Our target was the flagellar secretion chaperone FliS from Ectothiorhodospiraceae: MTYANMKLNQYQQVNNQSAEYADPHRLIQMLMEGFITRTAEAKAAMERGDINAKNTAVKKACGILHGLLDSLDFDKGGELASNLASMYFYQEKTLLLGHSRNEPEKLDEVMRLMREVKAGWDGIRDQAASEPDQRQTPPPESVGSISVSG

We started from a minibinder of 66 residues: QLNWIRDFFEKYKDELSPSEIFDYIARILLGKGPDADKLIDLFSDDEIAEELKELFEAFYKKYGNQ

Predicted structure:
């Protein structure tokens, strides 16, 4: 919670200069980070035996997943939307199983999965927003040498 | 594989600008219009909730039923 607040405050400072600017990348990042934070809270509560805090954090994490799932546009999204939906379903199932069995490693797995998606999403924003001075050659695959040495 | 967003970007990077790719992905991820009030309640900090509300309103204005 405290670390999420610090990170969002930094985003607020940047975005206050562009209050009407729609930044879907930042919105998606905040939702994904919110899920990770709620799941980490649930794990910490589980490890200290705080059943009430665990239940609350799991409920909030599932709510975020449901919001992401319900927002998917399958008509436009095709395979991408289907893959994301499958991942969200798996994460919810795995989270609820870890919650009911008190298995913190399942909470670790769902956080890792969301971190991987978020890292991919963050990388795309960095690539798109900070296009280097090089020729406009698209990055071939996960190689940073072109962006630096150009 | 969990790099679907990156794979989608790679598929269209020669045909679309990065901004156009973000717009397509954002419309896929949030295009049916998330229930902003429900999602905001899941975040505990009033400052975070207020920023999320502003971001959702801007998103709806640009990409939703506006």
């Amino acid at each position: 919670m405290t670390y999420a607040n610090m990170k969002l405050n930094q985003y607020q400072q940047v975005n206050n200069q562009s209050a009407e600017y729609a930044d879907p990348h930042r919105l998606i990042q905040m939702l994904m980070e919110g899920f990770i934070t709620r799941t980490a809270e649930a794990k910490a509560a589980m490890e200290r035996g705080d059943i009430n805090a665990k239940n609350t954090a799991v409920k909030k994490a599932c709510g975020i997943l449901h919001g992401l799932l319900d927002s998917l546009d399958f008509d436009k999204g095709g395979e991408l939307a289907s893959n994301l939906a499958s991942m969200y379903f798996y994460q919810e199932k795995t989270l609820l199983l870890g919650h009911s069995r008190n298995e913190p490693e399942k909470l670790d797995e769902v956080m890792r999965l969301m971190r991987e998606v978020k890292a991919g999403w963050d990388g795309i924003r960095d690539q798109a927003a900070s296009e280097p001075d090089q020729r406009q050659t698209p990055p071939p695959e996960s190689v940073g040498s072109i962006s630096v040495s150009g | 594989q969990l790099n679907w967003i990156r794979d989608f970007f790679e598929k269209y990077k020669d045909e679309l600008s990065p901004s156009e790719i973000f717009d397509y992905i954002a419309r896929i991820l949030l295009g049916k219009g998330p229930d902003a009030d429900k999602l905001i309640d899941l975040f505990s900090d009033d400052e975070i909730a207020e920023e999320l509300k502003e971001l959702f309103e801007a998103f709806y204005k640009k990409y939703g039923n506006q």

The site lay across the target's helices. Binder Ile5, Phe22, Ile25 and Leu29 gathered around target Trp121, while the binder's last helix covered target Leu27, Met30 and Leu31. Binder Ile28, Gly31 and Lys32 made backbone hydrogen bonds to the target's stretch from Ser71 to Asp73.

All structures and effects here were predicted by computation, not measured. Each mutant carried substitutions in the binder and was compared with the reference, the best design up to that point.

The first mutant, Pro34Ile, Leu42Asp and Phe43Gln, was predicted to bind less strongly than the starting design. Binder Pro34 had touched target Ser71, and both Leu42 and Phe43 had rested on target Ile64. Polar replacements plausibly suited that greasy surface poorly, but no reliable pose emerged to show it.

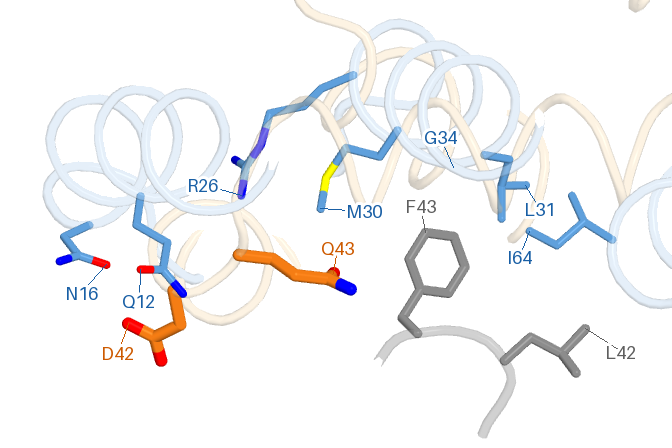
Phe43Gln and Leu42Asp are overlaid on the earlier pose, old side chains gray and new ones orange, with target residues including Leu31, Gly34 and Ile64 in blue. The close-ups each come from a single predicted structure, whose polar contacts are dashed; only those that persist from model to model count as bonds in the text.

The model suggested that Pro18Phe, Ile28Ser and Leu52Lys left affinity lower than before. Binder Pro18 had met target Ala128, binder Ile28 target Leu80 and Ala81, and binder Leu52 target Met30. The new arrangement was uncertain, though serine and lysine may have given up useful hydrophobic contact.

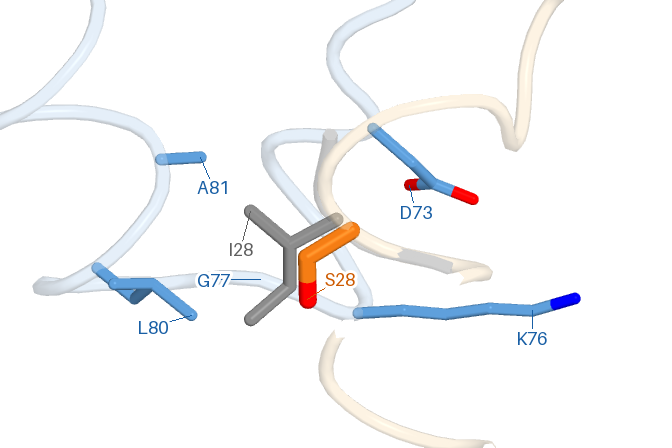
Ile28Ser is shown with target Asp73, Lys76, Gly77, Leu80 and Ala81.

The computed effect of Ile28Leu, Leu52Phe and Leu55Trp on binding was a reduction. The two original leucines had lain against target Arg26, Leu27 and Met30. Aromatic rings may have crowded that surface, although the mutant could not be placed with confidence.

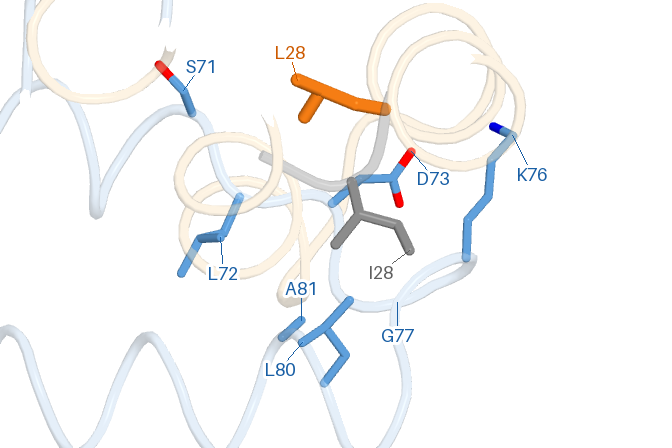
Ile28Leu is overlaid on the earlier pose near target Asp73, Lys76 and Leu80.

With Arg6Trp and Glu51Val, predicted binding was weaker than the reference's. Binder Arg6 had no steady partner, whereas Glu51 had formed a salt bridge with target Arg26. Valine cannot make that pairing, which offered a possible explanation in the absence of a dependable structure.

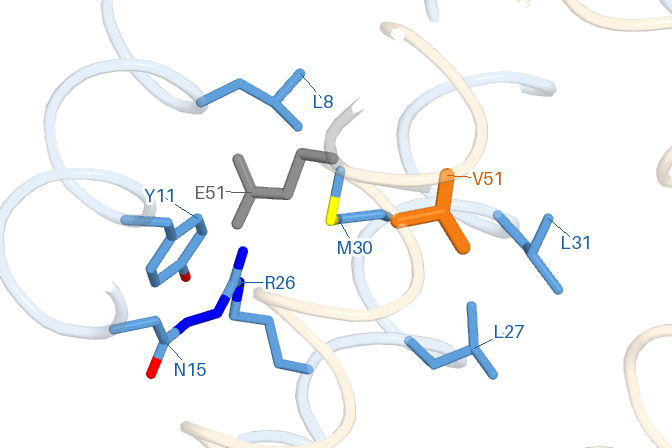
Glu51Val is overlaid on the earlier pose near target Arg26 and Met30.

Leu39Val, Glu51Thr and Ala58Ile left modelled affinity lower. Binder Leu39 had touched target Gly67, and binder Ala58 target Ala22. The acidic partner of target Arg26 was again gone, but with the pose unresolved, any of the three could have been responsible.

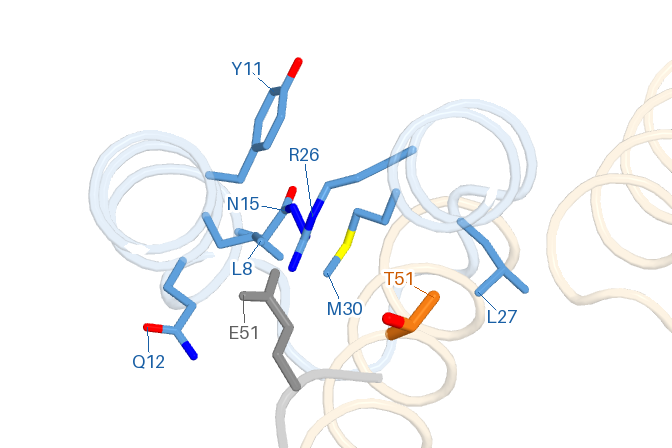
Glu51Thr is overlaid on the earlier pose beside target Arg26, Leu27 and Met30.

For Arg27Tyr and Leu30Asp, the prediction was a loss of binding strength. Binder Arg27 had only grazed target Asp73, but binder Leu30 had nestled against target Leu27 and Ile28. Burying a charge there would probably be costly, though the new contacts remained unknown.

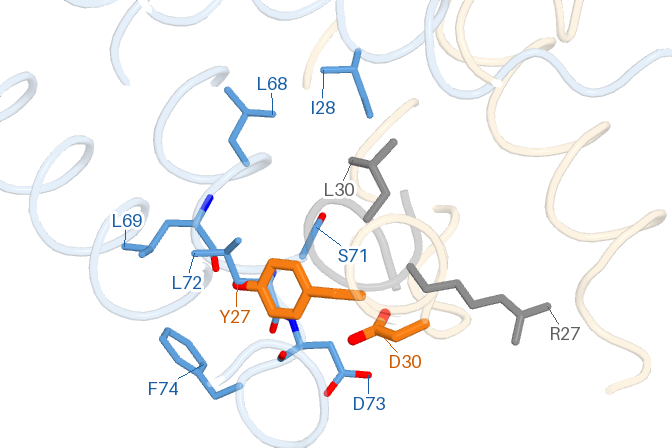
Leu30Asp and Arg27Tyr are overlaid on the earlier pose near target Ile28, Ser71 and Asp73.

The mutant with Ile28Leu and Leu39Glu was expected to bind less tightly than the reference. It reshaped the side chain beside target Leu80 and put an acid by target Gly67, which offers no countercharge. No trustworthy pose distinguished these possible causes.

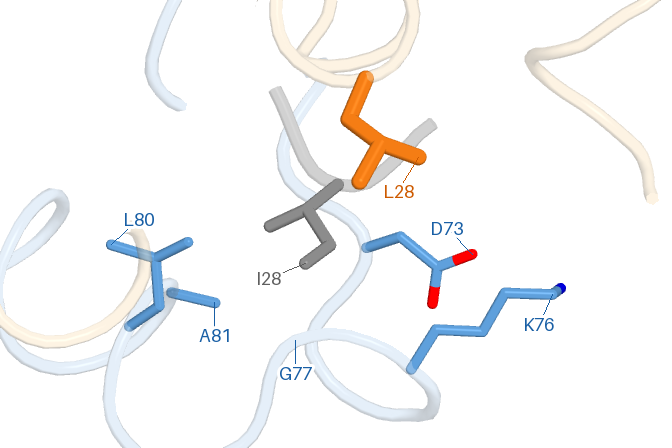
Ile28Leu is overlaid on the earlier pose among target Lys76, Gly77, Leu80 and Ala81.

According to the model, Leu29Ile and Ala58Ile lowered affinity. Binder Leu29 had fitted among target Ile28, Leu84 and Trp121, where branching closer to the backbone might have fitted less well. But the placement was doubtful, and the added bulk near target Ala22 could also have mattered.

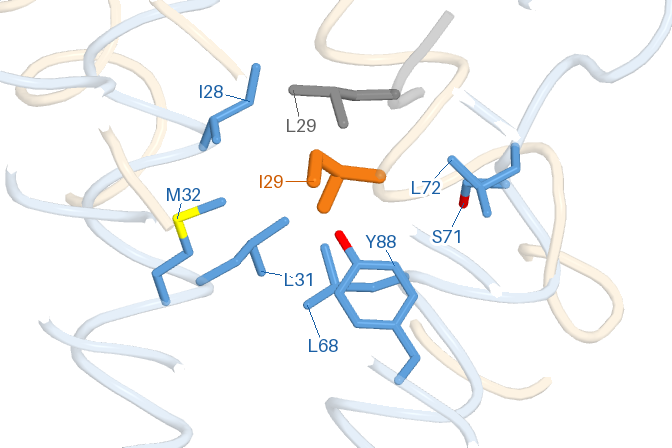
Leu29Ile is overlaid on the earlier pose near target Ile28, Leu68 and Leu72.

The predicted effect of Leu39Pro and Ala58Val was weaker binding. Binder Leu39 had faced target Gly67 from within the binder's third helix. Proline lacks a backbone amide hydrogen and may have disturbed that helix, although the complex was too uncertain to tell.

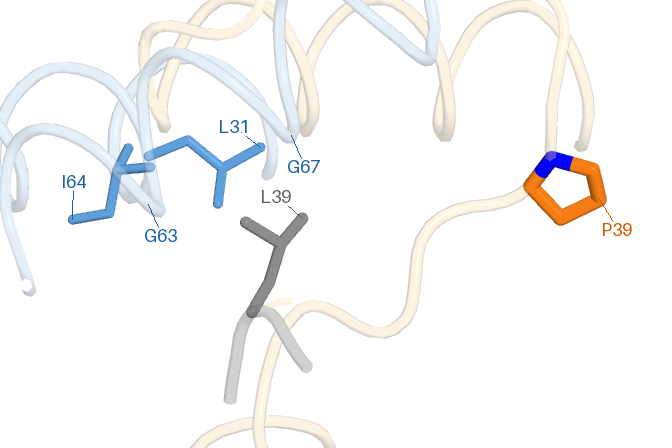
Leu39Pro is overlaid on the earlier pose facing target Leu31, Ile64 and Gly67.

Carrying Leu2Tyr and Glu51Leu, the binder was computed to hold the target less strongly. Binder Leu2 had leaned on target Met87 and Glu116, and where tyrosine would sit was unclear. Losing the salt bridge to target Arg26 was once more a plausible contributor.

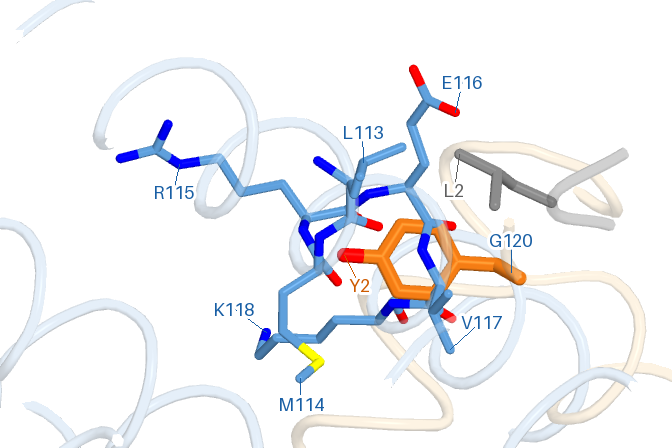
Leu2Tyr is overlaid on the earlier pose beside target Leu113, Glu116 and Val117.

The model put affinity lower after Leu30Ala and Phe43Asn. Between them, the original residues had covered target Leu27, Ile28, Leu31, Gly34 and Ile64. A methyl group and a polar amide presumably covered less, though no convincing pose was found. The starting design remained the reference.

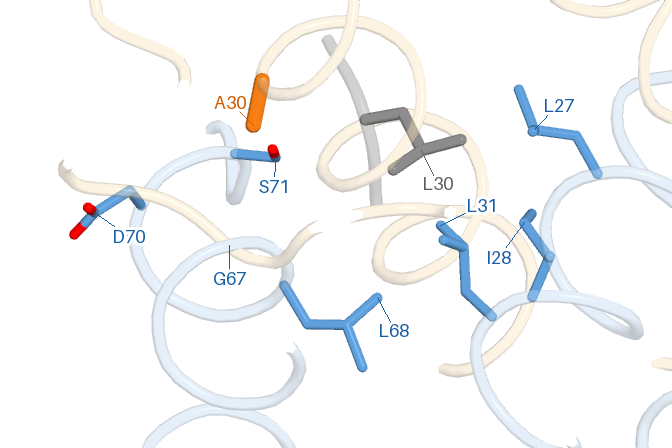
Leu30Ala is overlaid on the earlier pose near target Leu27, Ile28 and Leu31.

The computed effect of Ile28Val, Leu39Phe and Leu42His on binding was a large improvement. Where binder Leu39 had touched only target Gly67, phenylalanine also reached target Leu31, Ile64 and Leu68. Glycine leaves a hollow on a helix, and the ring plausibly filled it while meeting the hydrophobic neighbours.

Binder Val28 kept the old packing and the backbone hydrogen bond to target Asp73. Binder His42 likewise kept the backbone bond to target Arg38 and the contacts with target Lys60, Gly63 and Ile64. The pose also shifted, bringing binder Phe22 against target Tyr21, and binder Tyr24 and Arg27 against target Lys76. No substitution could take sole credit, and all three passed into the new reference.

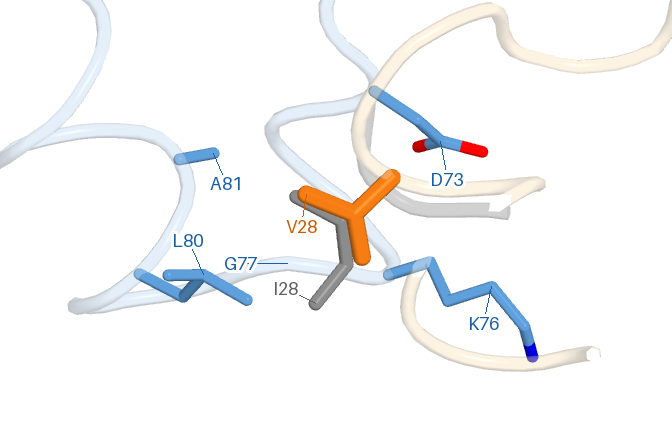
Ile28Val is shown with target Asp73, Lys76, Gly77, Leu80 and Ala81.

The mutant with Gln1Pro, Asn3Thr and Arg27Met was predicted to bind less strongly than this reference. Proline lost a faint contact with target Glu116, and binder position 3 still had no steady partner. Methionine removed a positive charge near target Lys76, but also lost the packing there and merely brushed target Asp73. That loss may have mattered, even though binder Ser44 gained a hydrogen bond to target Arg38.

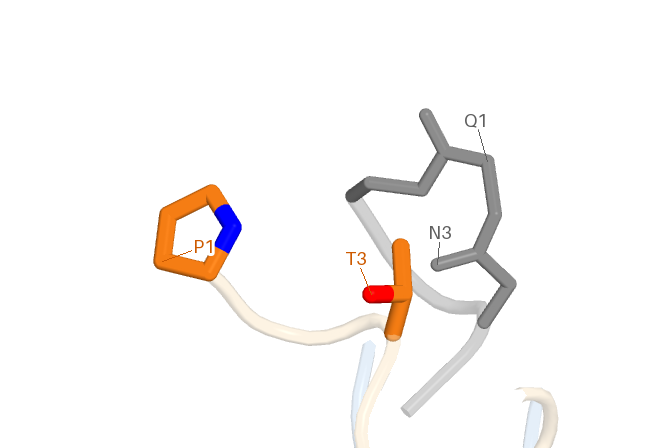
Gln1Pro and Asn3Thr are shown with the old binder overlaid on the new pose and no target residue near enough to draw.

The model suggested that Phe9Tyr, Arg27Gln and Lys62Arg left affinity higher than before. Glutamine removed the like charge beside target Lys76 while staying against it, which may have helped. Tyrosine kept phenylalanine's contacts with target Ile124 and Gln127. Binder Arg62, however, lost lysine's salt bridge to target Glu20 and its packing on target Tyr21, and only grazed target Pro24, while binder Ala58 left target Asp23. The contacts thus explained the gain only partly. This mutant became the reference.

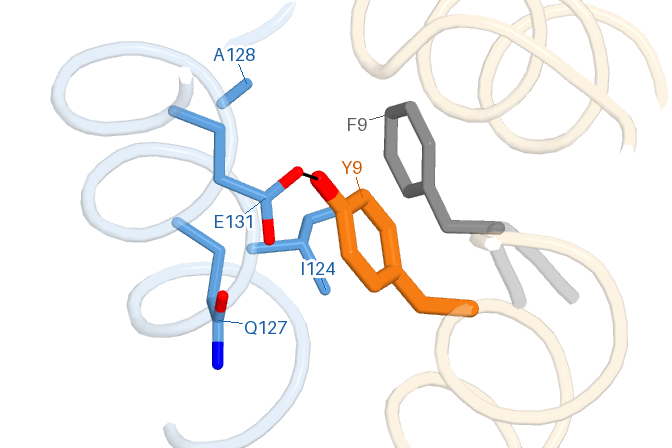
Phe9Tyr is shown with target Ile124, Gln127, Ala128 and Glu131.

The predicted effect of Ile25Leu, Leu55Phe and Phe56Trp was a large reduction in binding. Binder Leu25 kept target Trp121 but lost Leu80, and binder Trp56 kept target Leu27 but lost Leu31. Although binder Phe55 added target Met30, binder Trp4 and Phe8 came away from target Val117 and Leu80, respectively. The new shapes seemed to upset a close fit despite being hydrophobic.

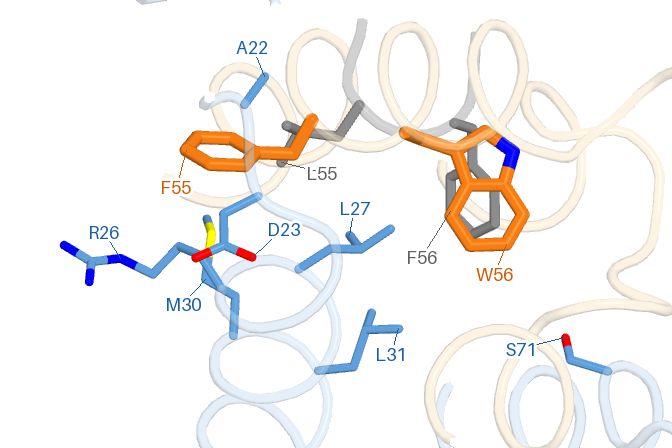
Leu55Phe and Phe56Trp are shown with target Arg26, Leu27, Met30 and Leu31.

With Tyr24Ile and Ser44Asp, the binder was expected to bind more strongly than the reference. Serine had scarcely reached target Arg38 and Lys60, whereas aspartate formed salt bridges with both. Isoleucine gave up tyrosine's packing on target Lys76 and the hydrogen bond to its backbone, while binder Ile25 gained target Ile124. The charge pairing probably outweighed the losses, though it was not tested alone. Both substitutions were carried forward.

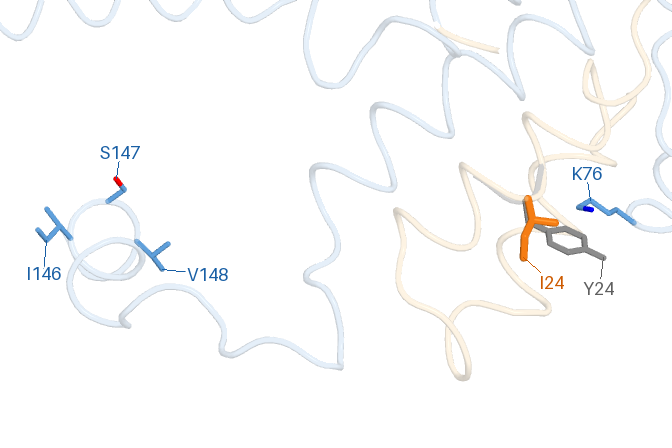
Tyr24Ile is shown with target Lys76, Ile146, Ser147 and Val148.

Gln1Leu and Ile5Arg left modelled affinity far lower. Binder Ile5 had sat on target Gly120, Trp121 and Ile124; arginine lost the tryptophan and brought a charge to a patch that probably disfavored one. Binder Leu1 picked up target Asn83, and binder Trp4 moved from that residue to target Leu80, Gly120 and Trp121. Binder Leu2 lost target Leu113 and its backbone hydrogen bond to target Glu116.

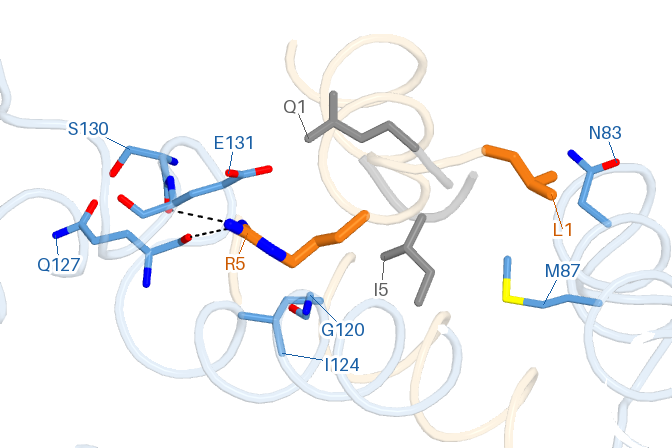
Ile5Arg and Gln1Leu are shown with target Asn83, Met87, Gly120 and Ile124.

The mutant with Leu2Asn, Leu29Ala and Phe43Val was predicted to bind far less strongly than the reference. Binder Leu2 had covered target Leu113 and Val117, binder Leu29 target Ile28 and Trp121, and binder Phe43 target Leu31 and Ile64. No credible pose emerged, but stripping hydrophobic surface from these separate patches was a likely cause.

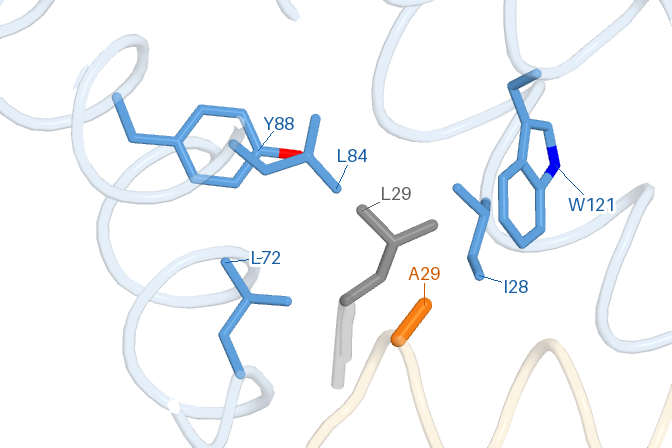
Leu29Ala is shown with target Ile28, Leu72, Leu84, Tyr88 and Trp121.

The best design overall, predicted to bind far better than the start and with a confidently modelled interface, carried Phe9Tyr, Tyr24Ile, Arg27Gln, Ile28Val, Leu39Phe, Leu42His, Ser44Asp and Lys62Arg: QLNWIRDFYEKYKDELSPSEIFDIIAQVLLGKGPDADKFIDHFDDDEIAEELKELFEAFYKRYGNQ

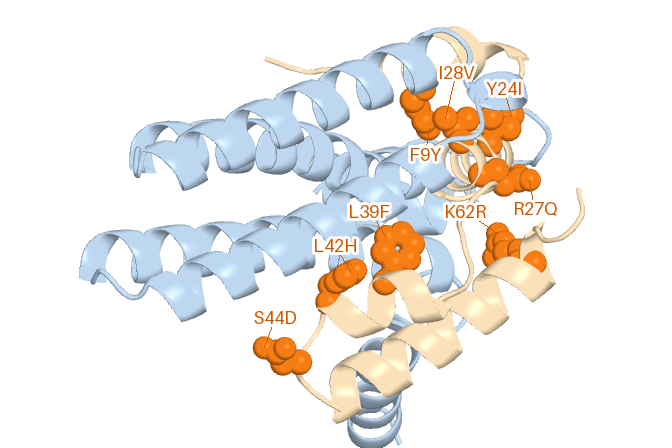
The final complex is shown with the target pale blue, the binder pale orange and the substituted side chains as orange spheres.

So what did this target want? Since substitutions always came in groups, the lessons for single positions were inferences. The predictions favored close hydrophobic packing: binder Ile5, Phe22, Ile25 and Leu29 around target Trp121, binder Leu2 and Trp4 on target Val117, and binder Leu30, Leu55 and Phe56 on target Leu27. They favored aromatic rings at binder positions 39 and 43, over target Gly67 and Gly34, and a compact valine at binder position 28, with the backbone bonds to target Ser71 and Asp73 preserved.

Among polar contacts, they favored an acid at binder position 44 for target Arg38 and Lys60, another at 51 for target Arg26, and neutral glutamine at 27 against target Lys76. Binder Tyr9 also hydrogen-bonded to target Glu131 in the final model. The things to avoid, by these predictions, were charged or much smaller residues at binder positions 5, 29 and 30, polar or smaller ones at 43, proline in the third helix, and bulkier aromatics along the last.